# Reading a Nanobody Interface: Candidate Substitutions Against a PqqD Family Chaperone

The target is a PqqD family chaperone of lasso peptide biosynthesis from Paenibacillaceae; the sequence shown may be one domain of it.

Target sequence: MSHSLEFPNRLFTQADGNLVSDMNGEKVMLSIQSGKYYNLGEIGGRIWELIASPLSVGQITDILVNEYEVDPAECSQEVERFIQALSKEQLVRSMDALPE

Starting nanobody, the first baseline, numbered sequentially along the chain: QVQLVESGGGLVQAGGSLRLSCAASGSLLFFASLGWYRQAPGKQRELVAVIISRRRIKYADSVEGRSTISSDNAKNTVYLQLSSLKPEDTAVYYCNAVYPPFSSDDEPEDYWGQGTQVTVSS

This is the structural model for those sequences.
Amino acid sequence: MSHSLEFPNRLFTQADGNLVSDMNGEKVMLSIQSGKYYNLGEIGGRIWELIASPLSVGQITDILVNEYEVDPAECSQEVERFIQALSKEQLVRSMDALPE
Amino acid sequence: QVQLVESGGGLVQAGGSLRLSCAASGSLLFFASLGWYRQAPGKQRELVAVIISRRRIKYADSVEGRSTISSDNAKNTVYLQLSSLKPEDTAVYYCNAVYPPFSSDDEPEDYWGQGTQVTVSS
């Protein structure tokens, strides 16, 4: 039985309580709870859309590599950094892919 | 840490063309906007062209129709093709990478190359 790790076995999805606006192809988000604004940009906005359903960093990375034709290792690092930033601000929910 | 290295500048006659290159390195470039600015002596630095989020392109009015920005995303390299050059295009051309701030509490991150001189003579 594998143990869940922070990454890459963990799935991430949107937390409730956030308002998102599309501004010229980039997304800006307001957390109702904190009152803070977040500039997700175009790529971060795309990540936000993808995690409307629970996805791992690896799954998100595979999609973005195909959509943006970027280096997979670099993309994986950046996706992980972005997801960690969202998690630190309590903007995403996480869950284990393999329940114990 | 991001490093930007420009090349392709030089002396060119009016009406000529140049292709500038900017090789970017660093693990943080995926989310950056990449572009070119220029600064003539005694003038403020001004936008020439930028690729926003790896997809959207903006040009300054002064170079629209005479410039083309493009990128090779796999190589993290941005190109600026300048044509129909005029003496007023003489400037130091800088490559730039910008990361927007993540939240209202953060500051934007800017990275600049050392610049490459373009001199247009008659």

Nothing here was tested in the laboratory: the structures and the effects on binding are all computed by models.

## 1. S53D/R55I

Could I trouble you to assess whether S53D/R55I turns this binder into a better or a worse binder? Both positions are in CDR2. In the baseline, S53 packs against the target's E42, while R55 forms a salt bridge with E42 and lies against the target's Y68.

Prediction: Neither; it stays comparable, and the baseline is unchanged. D53 now sits near the target's E26, another negative charge, and I55 has no lasting contact. The binder shifts, so that its L29 reaches the target's Y68 and V70 while its F30 leaves them. The new L29 contacts may offset the lost salt bridge.

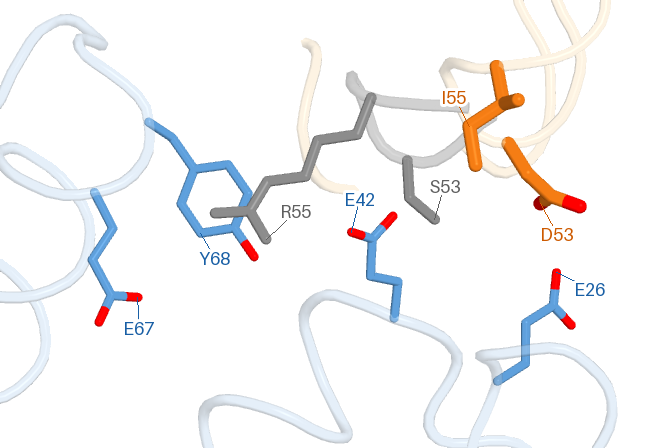
S53D/R55I near the target's E26, E42, E67 and Y68, with the old side chains gray, the new ones orange and the target's residues blue. Throughout, dashed lines are the polar contacts of just the one model drawn; the text counts only contacts that most of the models share.

## 2. F30Y/R55Y

Suppose someone swapped in F30Y/R55Y. Would that be an upgrade for binding? F30, in CDR1, is surrounded by the target's I43, L64, Y68, V70, C75 and E78. R55 pairs with the target's E42 and touches Y68.

Prediction: No, a downgrade is expected, and the baseline stays. The model does not settle on a placement it trusts, so no new contacts can be described. Tyrosine adds a polar hydroxyl at a largely greasy spot, and the second tyrosine removes a positive charge facing E42. Either could contribute; the pair cannot say which matters more.

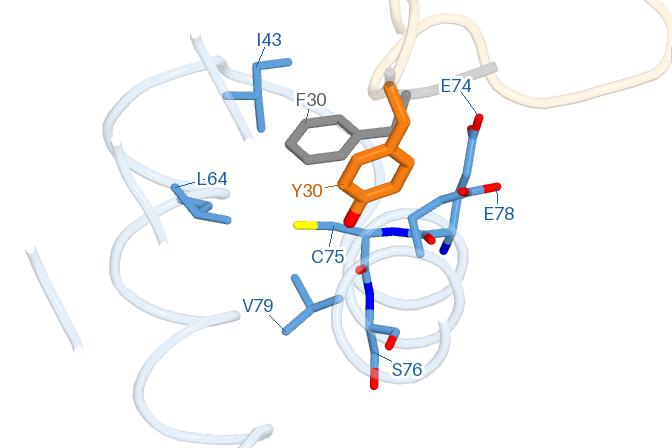
F30Y laid onto the earlier design's pose, near the target's I43, L64, E74, C75, S76, E78 and V79.

## 3. P101A/S103T

Does P101A/S103T strengthen the binding of the binder to the target? Both residues are in CDR3. P101 only grazes the target's N39, and S103 rests against the target's Y38.

Prediction: No, binding stays about the same, so the baseline is kept. A101 still grazes N39 and T103 still rests on Y38, while the binder's neighboring F102 also reaches the target's L40. Both substitutions are modest in size and introduce no charge, which probably explains why so little changes.

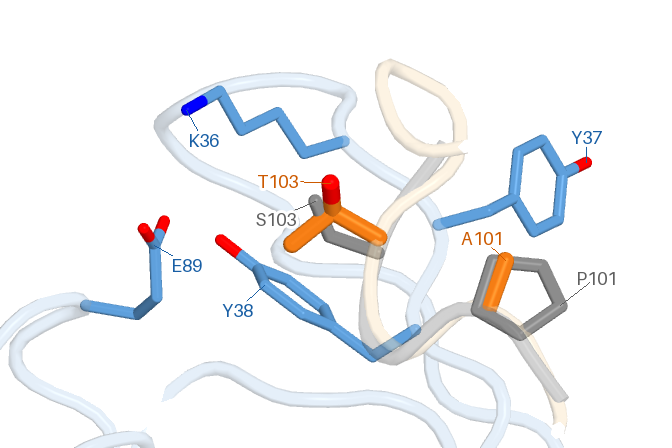
P101A/S103T near the target's K36, Y37, Y38 and E89.

## 4. L28T/R56K

Does binding survive L28T/R56K intact? L28, in CDR1, has a backbone hydrogen bond to the target's E78 and packs its side chain on E78 and R81. R56, in CDR2, forms salt bridges with the target's E26 and E42 and a hydrogen bond to the backbone of N24.

Prediction: No, it is expected to weaken, and the baseline holds. With no reliable placement for this candidate, its contacts remain unknown. Threonine is smaller and more polar than leucine, so it may cover the target less well. Lysine keeps the positive charge, but this pair does not show how well it replaces arginine.

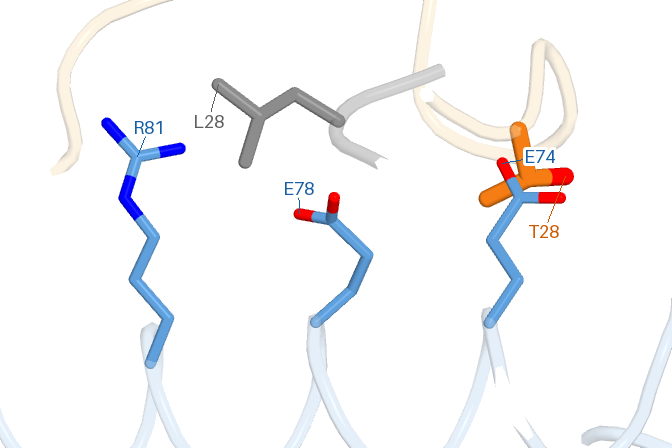
L28T laid onto the earlier design's pose, near the target's E74, E78 and R81.

## 5. G26L/R56L

Does G26L/R56L make this binder stickier to the target? G26, at the start of CDR1, comes only lightly near the target's E74. R56 again brings its salt bridges to E26 and E42 and its hydrogen bond to the backbone of N24.

Prediction: No, less sticky by the model's estimate; the baseline remains. The predicted complex is too uncertain to read contacts from. Leucine at 56 cannot pair with the two acidic residues, a plausible cost, but G26L changed at the same time and may share the blame.

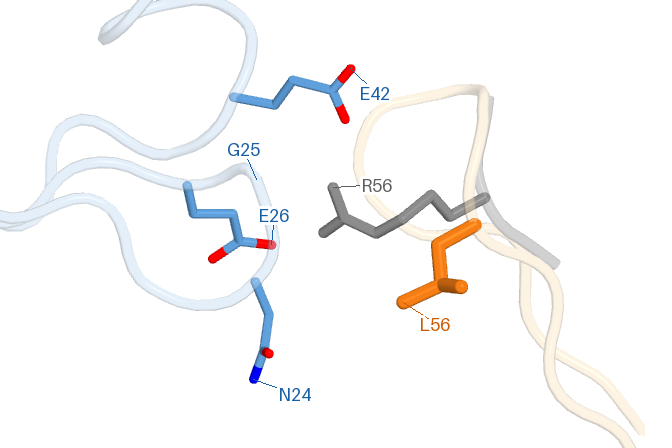
R56L laid onto the earlier design's pose, near the target's N24, G25, E26 and E42.

## 6. F30W/R56Y

Could I trouble you to assess whether F30W/R56Y makes a better or a worse binder? F30 still occupies its greasy surroundings of I43, L64, Y68, V70 and C75 on the target, beside E78. R56 still holds E26, E42 and the backbone of N24.

Prediction: Neither; it should stay comparable, and the baseline does not move. W30 packs on the target's I43, I47 and E78, while Y56 merely brushes N24. The pose shifts: the binder's L29 gains I43 and Y68, and its R54 forms a salt bridge with E42, but F31 loses I43 and E78. R54 may partly make up for the charge lost at 56.

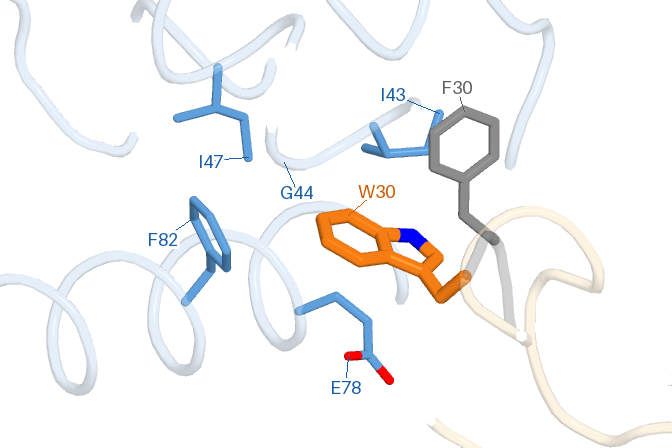
F30W with the old binder laid onto the new pose, near the target's I43, G44, I47, E78 and F82.

## 7. F31S/F102I

Suppose someone swapped in F31S/F102I. Would that be an upgrade for binding? F31, in CDR1, packs on the target's I43, I47, E78 and F82. F102, in CDR3, packs on Y38, F82, A85 and L86, and its backbone hydrogen-bonds with the backbone of the target's N39.

Prediction: No, a downgrade is the computed result, and the baseline stays put. No dependable arrangement emerges from the model. The likely problem is lost greasy surface, since serine is small and polar and isoleucine is smaller than phenylalanine. The two effects cannot be separated here.

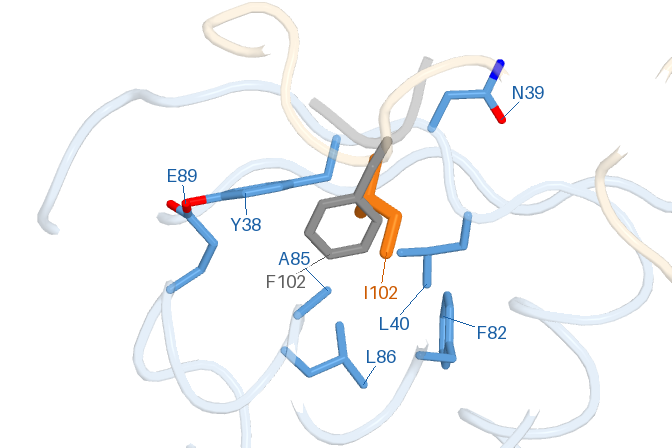
F102I near the target's Y38, N39, L40, F82, A85, L86 and E89.

## 8. S27H/F30Q

Does S27H/F30Q strengthen the binding of the binder to the target? S27, in CDR1, lies at the edge of contact with the target's E74 and E78. F30 has the broad greasy contacts already described.

Prediction: No, binding is expected to stay about the same, and the baseline is retained. H27 packs on and hydrogen-bonds to the target's E78 and R81, whereas Q30 only skims Y68 and V70. The binder's L28 picks up V70 and E74 but leaves R81. The polar contacts gained at 27 may balance the greasy ones lost at 30.

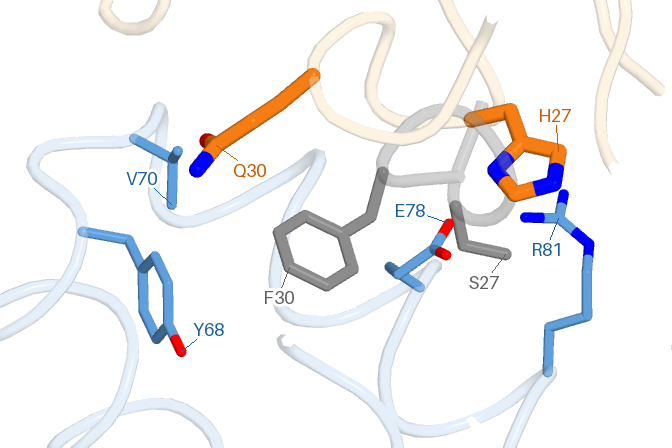
S27H/F30Q with the old binder laid onto the new pose, near the target's Y68, V70, E78 and R81.

## 9. F31M/S104R

Does binding survive F31M/S104R intact? F31 packs on the target's I43, I47, E78 and F82. S104, in CDR3, packs on Y37 and shares a backbone-to-backbone hydrogen bond with it.

Prediction: Yes, and it improves, so this candidate becomes the new baseline, carrying M31 and R104. R104 keeps the backbone bond, spreads over the target's V28, Y37, Y38 and N39, and hydrogen-bonds to N39. M31 has no lasting contact, but the pose shifts and the binder's L29 now packs on I43, Y68 and V70. Arginine's longer reach is a likely contributor, though the pair does not isolate it.

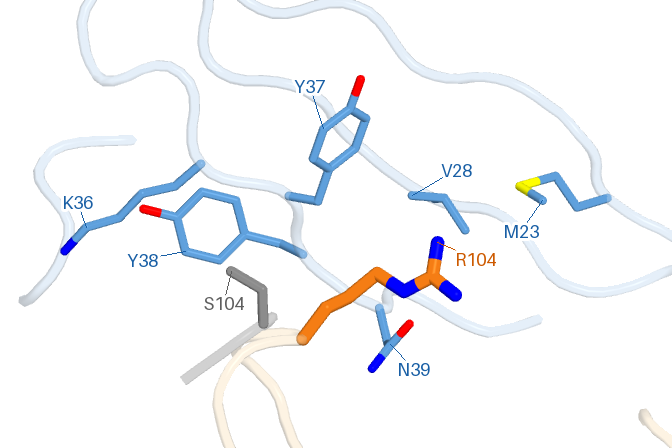
S104R near the target's M23, V28, K36, Y37, Y38 and N39.

## 10. L29R/R55L

Does L29R/R55L make this binder stickier to the target? In the new baseline, L29 packs on the target's I43, Y68 and V70, and R55 forms a salt bridge with E42.

Prediction: No, far less sticky, and the baseline stands. The model offers no trustworthy pose to inspect. L29R places a positive charge where a greasy side chain had been, and R55L removes one that faced an acidic residue. Both are plausible costs, and their shares are unknown.

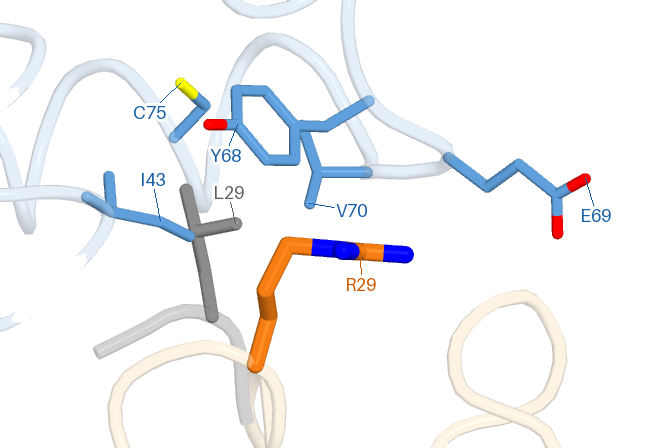
L29R near the target's I43, Y68, E69, V70 and C75.

## 11. G26R/R56K

Could I trouble you to assess whether G26R/R56K turns this binder into a better or a worse binder? G26 is only marginally in reach of the target's E74. Since the pose shifted, R56 does no more than skim N24.

Prediction: Neither; it is expected to stay comparable, leaving the baseline alone. R26 forms a salt bridge with the target's E78 but sits near R81, a like charge. K56 makes no steady contact, the binder's R54 gains Y68, and its Y99 leaves R81. Attraction to E78 may be offset by repulsion from R81.

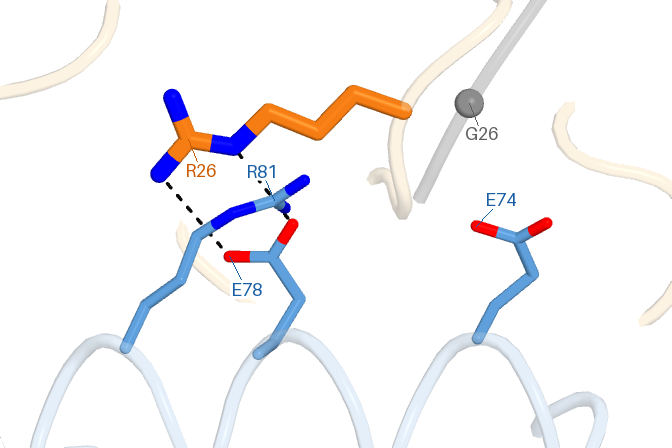
G26R near the target's E74, E78 and R81.

## 12. G26N/R104F

Suppose someone swapped in G26N/R104F. Would that be an upgrade for binding? G26 has little contact beyond a light approach to E74. R104 covers the target's V28, Y37, Y38 and N39, with hydrogen bonds to Y37 and N39.

Prediction: No, a downgrade is predicted, and the baseline persists. The computed pose is too doubtful to interpret. Phenylalanine could still lie against tyrosines, but its side chain cannot hydrogen-bond to N39, which may be part of the loss. G26N may matter too.

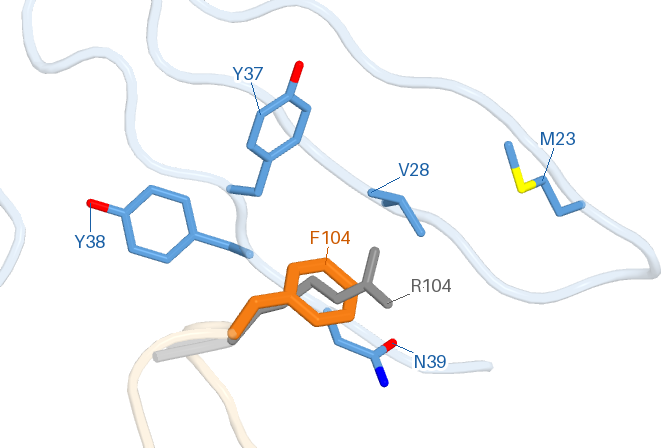
R104F near the target's M23, V28, Y37, Y38 and N39.

## 13. F102E/R104L

Does F102E/R104L strengthen the binding of the binder to the target? F102 now packs on the target's Y38, F82, A85, L86, E89 and L91, with its backbone bonded to that of N39. R104 has the contacts listed in the previous question.

Prediction: No, binding is expected to get weaker, and the baseline is kept. The model finds no placement worth trusting. A negative charge at 102 suits neither the greasy residues there nor nearby E89, a probable cause, although the loss of R104 may add to it.

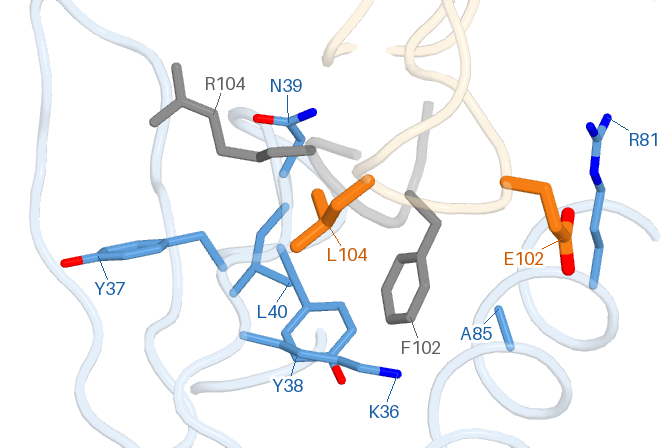
F102E/R104L laid onto the earlier design's pose, near the target's K36, Y37, Y38, N39, L40, R81 and A85.

## 14. Y99R/F102L

Does binding survive Y99R/F102L intact? Y99, in CDR3, packs on the target's R81. F102 fills the greasy patch from Y38 to L91 and keeps its backbone bond with N39.

Prediction: Yes, and it improves; R99 and L102 join the baseline. R99 forms a salt bridge with the target's E78, despite lying close to the like-charged R81. L102 keeps Y38, F82, A85, L86 and the backbone bond, giving up E89 and L91. The binder's R54 also gains a salt bridge with E42. The added charge pairing probably helps, but credit cannot be divided between the two substitutions.

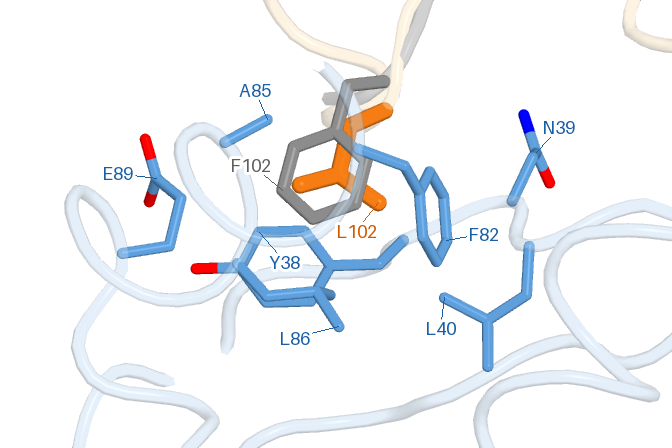
F102L near the target's Y38, N39, L40, F82, A85, L86 and E89.

## 15. S53H/L102V

Does S53H/L102V make this binder stickier to the target? S53 hydrogen-bonds to the target's E26. L102 packs on Y38, F82, A85 and L86.

Prediction: No, much less sticky, so the baseline is untouched. H53 keeps the bond to E26 and packs on it as well. V102 keeps its backbone bond and its contacts with F82 and A85, but loses Y38 and L86. Valine's shorter side chain probably leaves the patch underfilled, though these contacts alone hardly explain so large a drop.

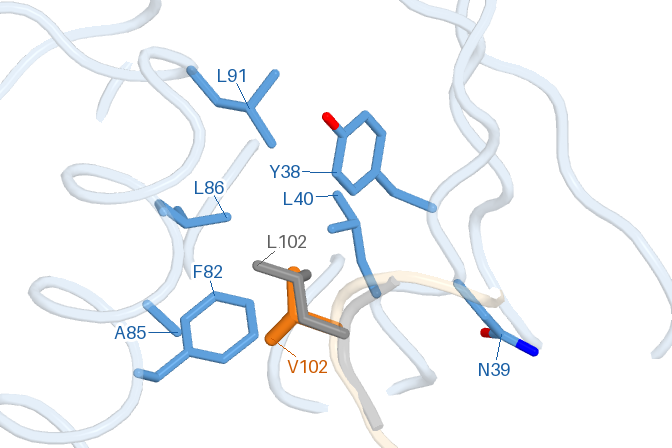
L102V near the target's Y38, N39, L40, F82, A85, L86 and L91.

## 16. S103I

Could I trouble you to assess whether S103I, on its own, turns this binder into a better or a worse binder? S103 packs on the target's Y38.

Prediction: A better binder, and I103 enters the baseline. I103 packs on both Y38 and E89, and the backbone of the binder's P101 regains a hydrogen bond to N39, while L102 loses F82. As the only substitution, S103I accounts for the predicted gain; its larger greasy surface against Y38 is the likely reason.

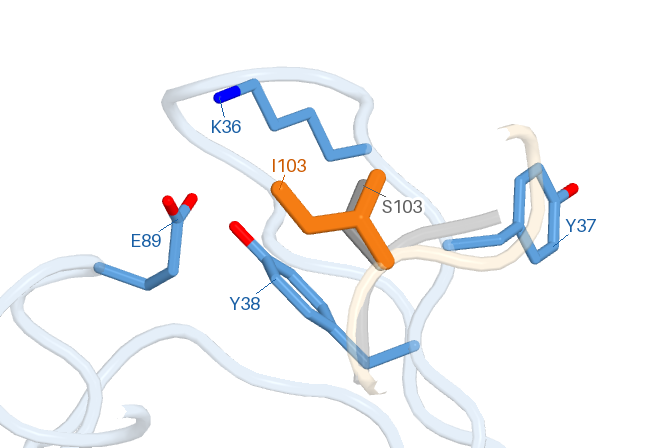
S103I near the target's K36, Y37, Y38 and E89.

## 17. S27I/F30L

Suppose someone swapped in S27I/F30L. Would that be an upgrade for binding? S27 packs on the target's E74. F30 in the current pose packs on I43, I47, E78 and F82.

Prediction: Yes, an upgrade is expected, and I27 and L30 are carried forward. I27 barely meets E74 and E78, but L30 packs on I43, Y68 and V70, taking over contacts that the binder's L29 gives up. L28 gains V70 and E74, and the backbone of G26 bonds to E74. Leucine's smaller size may allow this rearrangement, but S27I could also play a part.

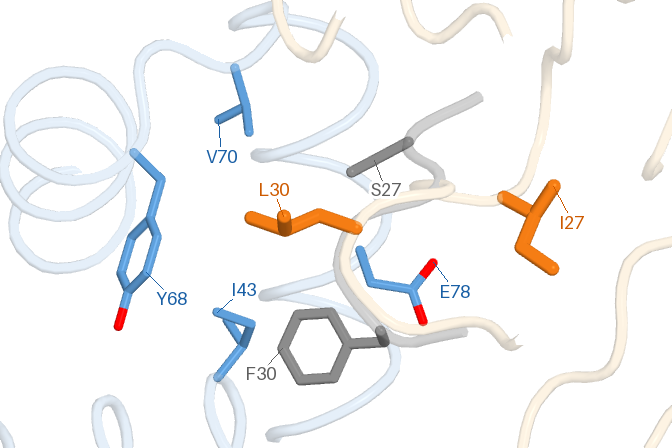
S27I/F30L with the old binder laid onto the new pose, near the target's I43, Y68, V70 and E78.

## The final design

The last baseline is the best overall. It carries S27I, F30L, F31M, Y99R, F102L, S103I and S104R, and is predicted to bind far better than the starting nanobody, with a confidently modelled interface.

Final nanobody: QVQLVESGGGLVQAGGSLRLSCAASGILLLMASLGWYRQAPGKQRELVAVIISRRRIKYADSVEGRSTISSDNAKNTVYLQLSSLKPEDTAVYYCNAVRPPLIRDDEPEDYWGQGTQVTVSS

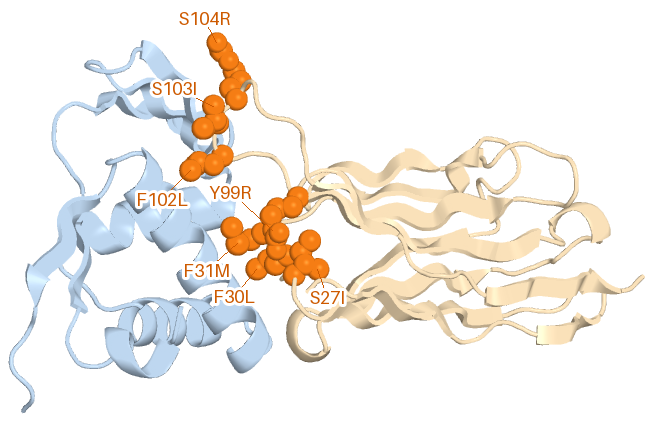
The whole final complex, with the target pale blue, the binder pale orange and the side chains that differ from the start shown as orange spheres.

## What this target wants from a binder

The predictions favor a greasy CDR1. Leucine at 28 and 30 meets the target's I43, Y68, V70 and C75, with methionine at 31 beside them. Position 30 also tolerates tryptophan or glutamine in pairs that come out even, so it is not strict. Arginine at 29 and threonine at 28 appear only in losing pairs and are best avoided.

In CDR3, position 102 favors leucine or phenylalanine against Y38, F82, A85 and L86. Isoleucine, valine and glutamate there all belong to losing pairs. Isoleucine at 103 has the clearest support, having been tried alone; threonine there, paired with P101A, changes little. Arginine is favored at 104, where phenylalanine and leucine both accompany losses.

Charge matters around the greasy core. The predictions favor arginine at 99 to meet E78, and R54 to meet E42. Avoid placing negative charge near E26, E42, E78 or E89 without a clear gain, though S53D came out even in its pair. The evidence at 55 and 56 is mixed: some pairs that remove arginine hold level and others fall, so keeping it is the cautious choice.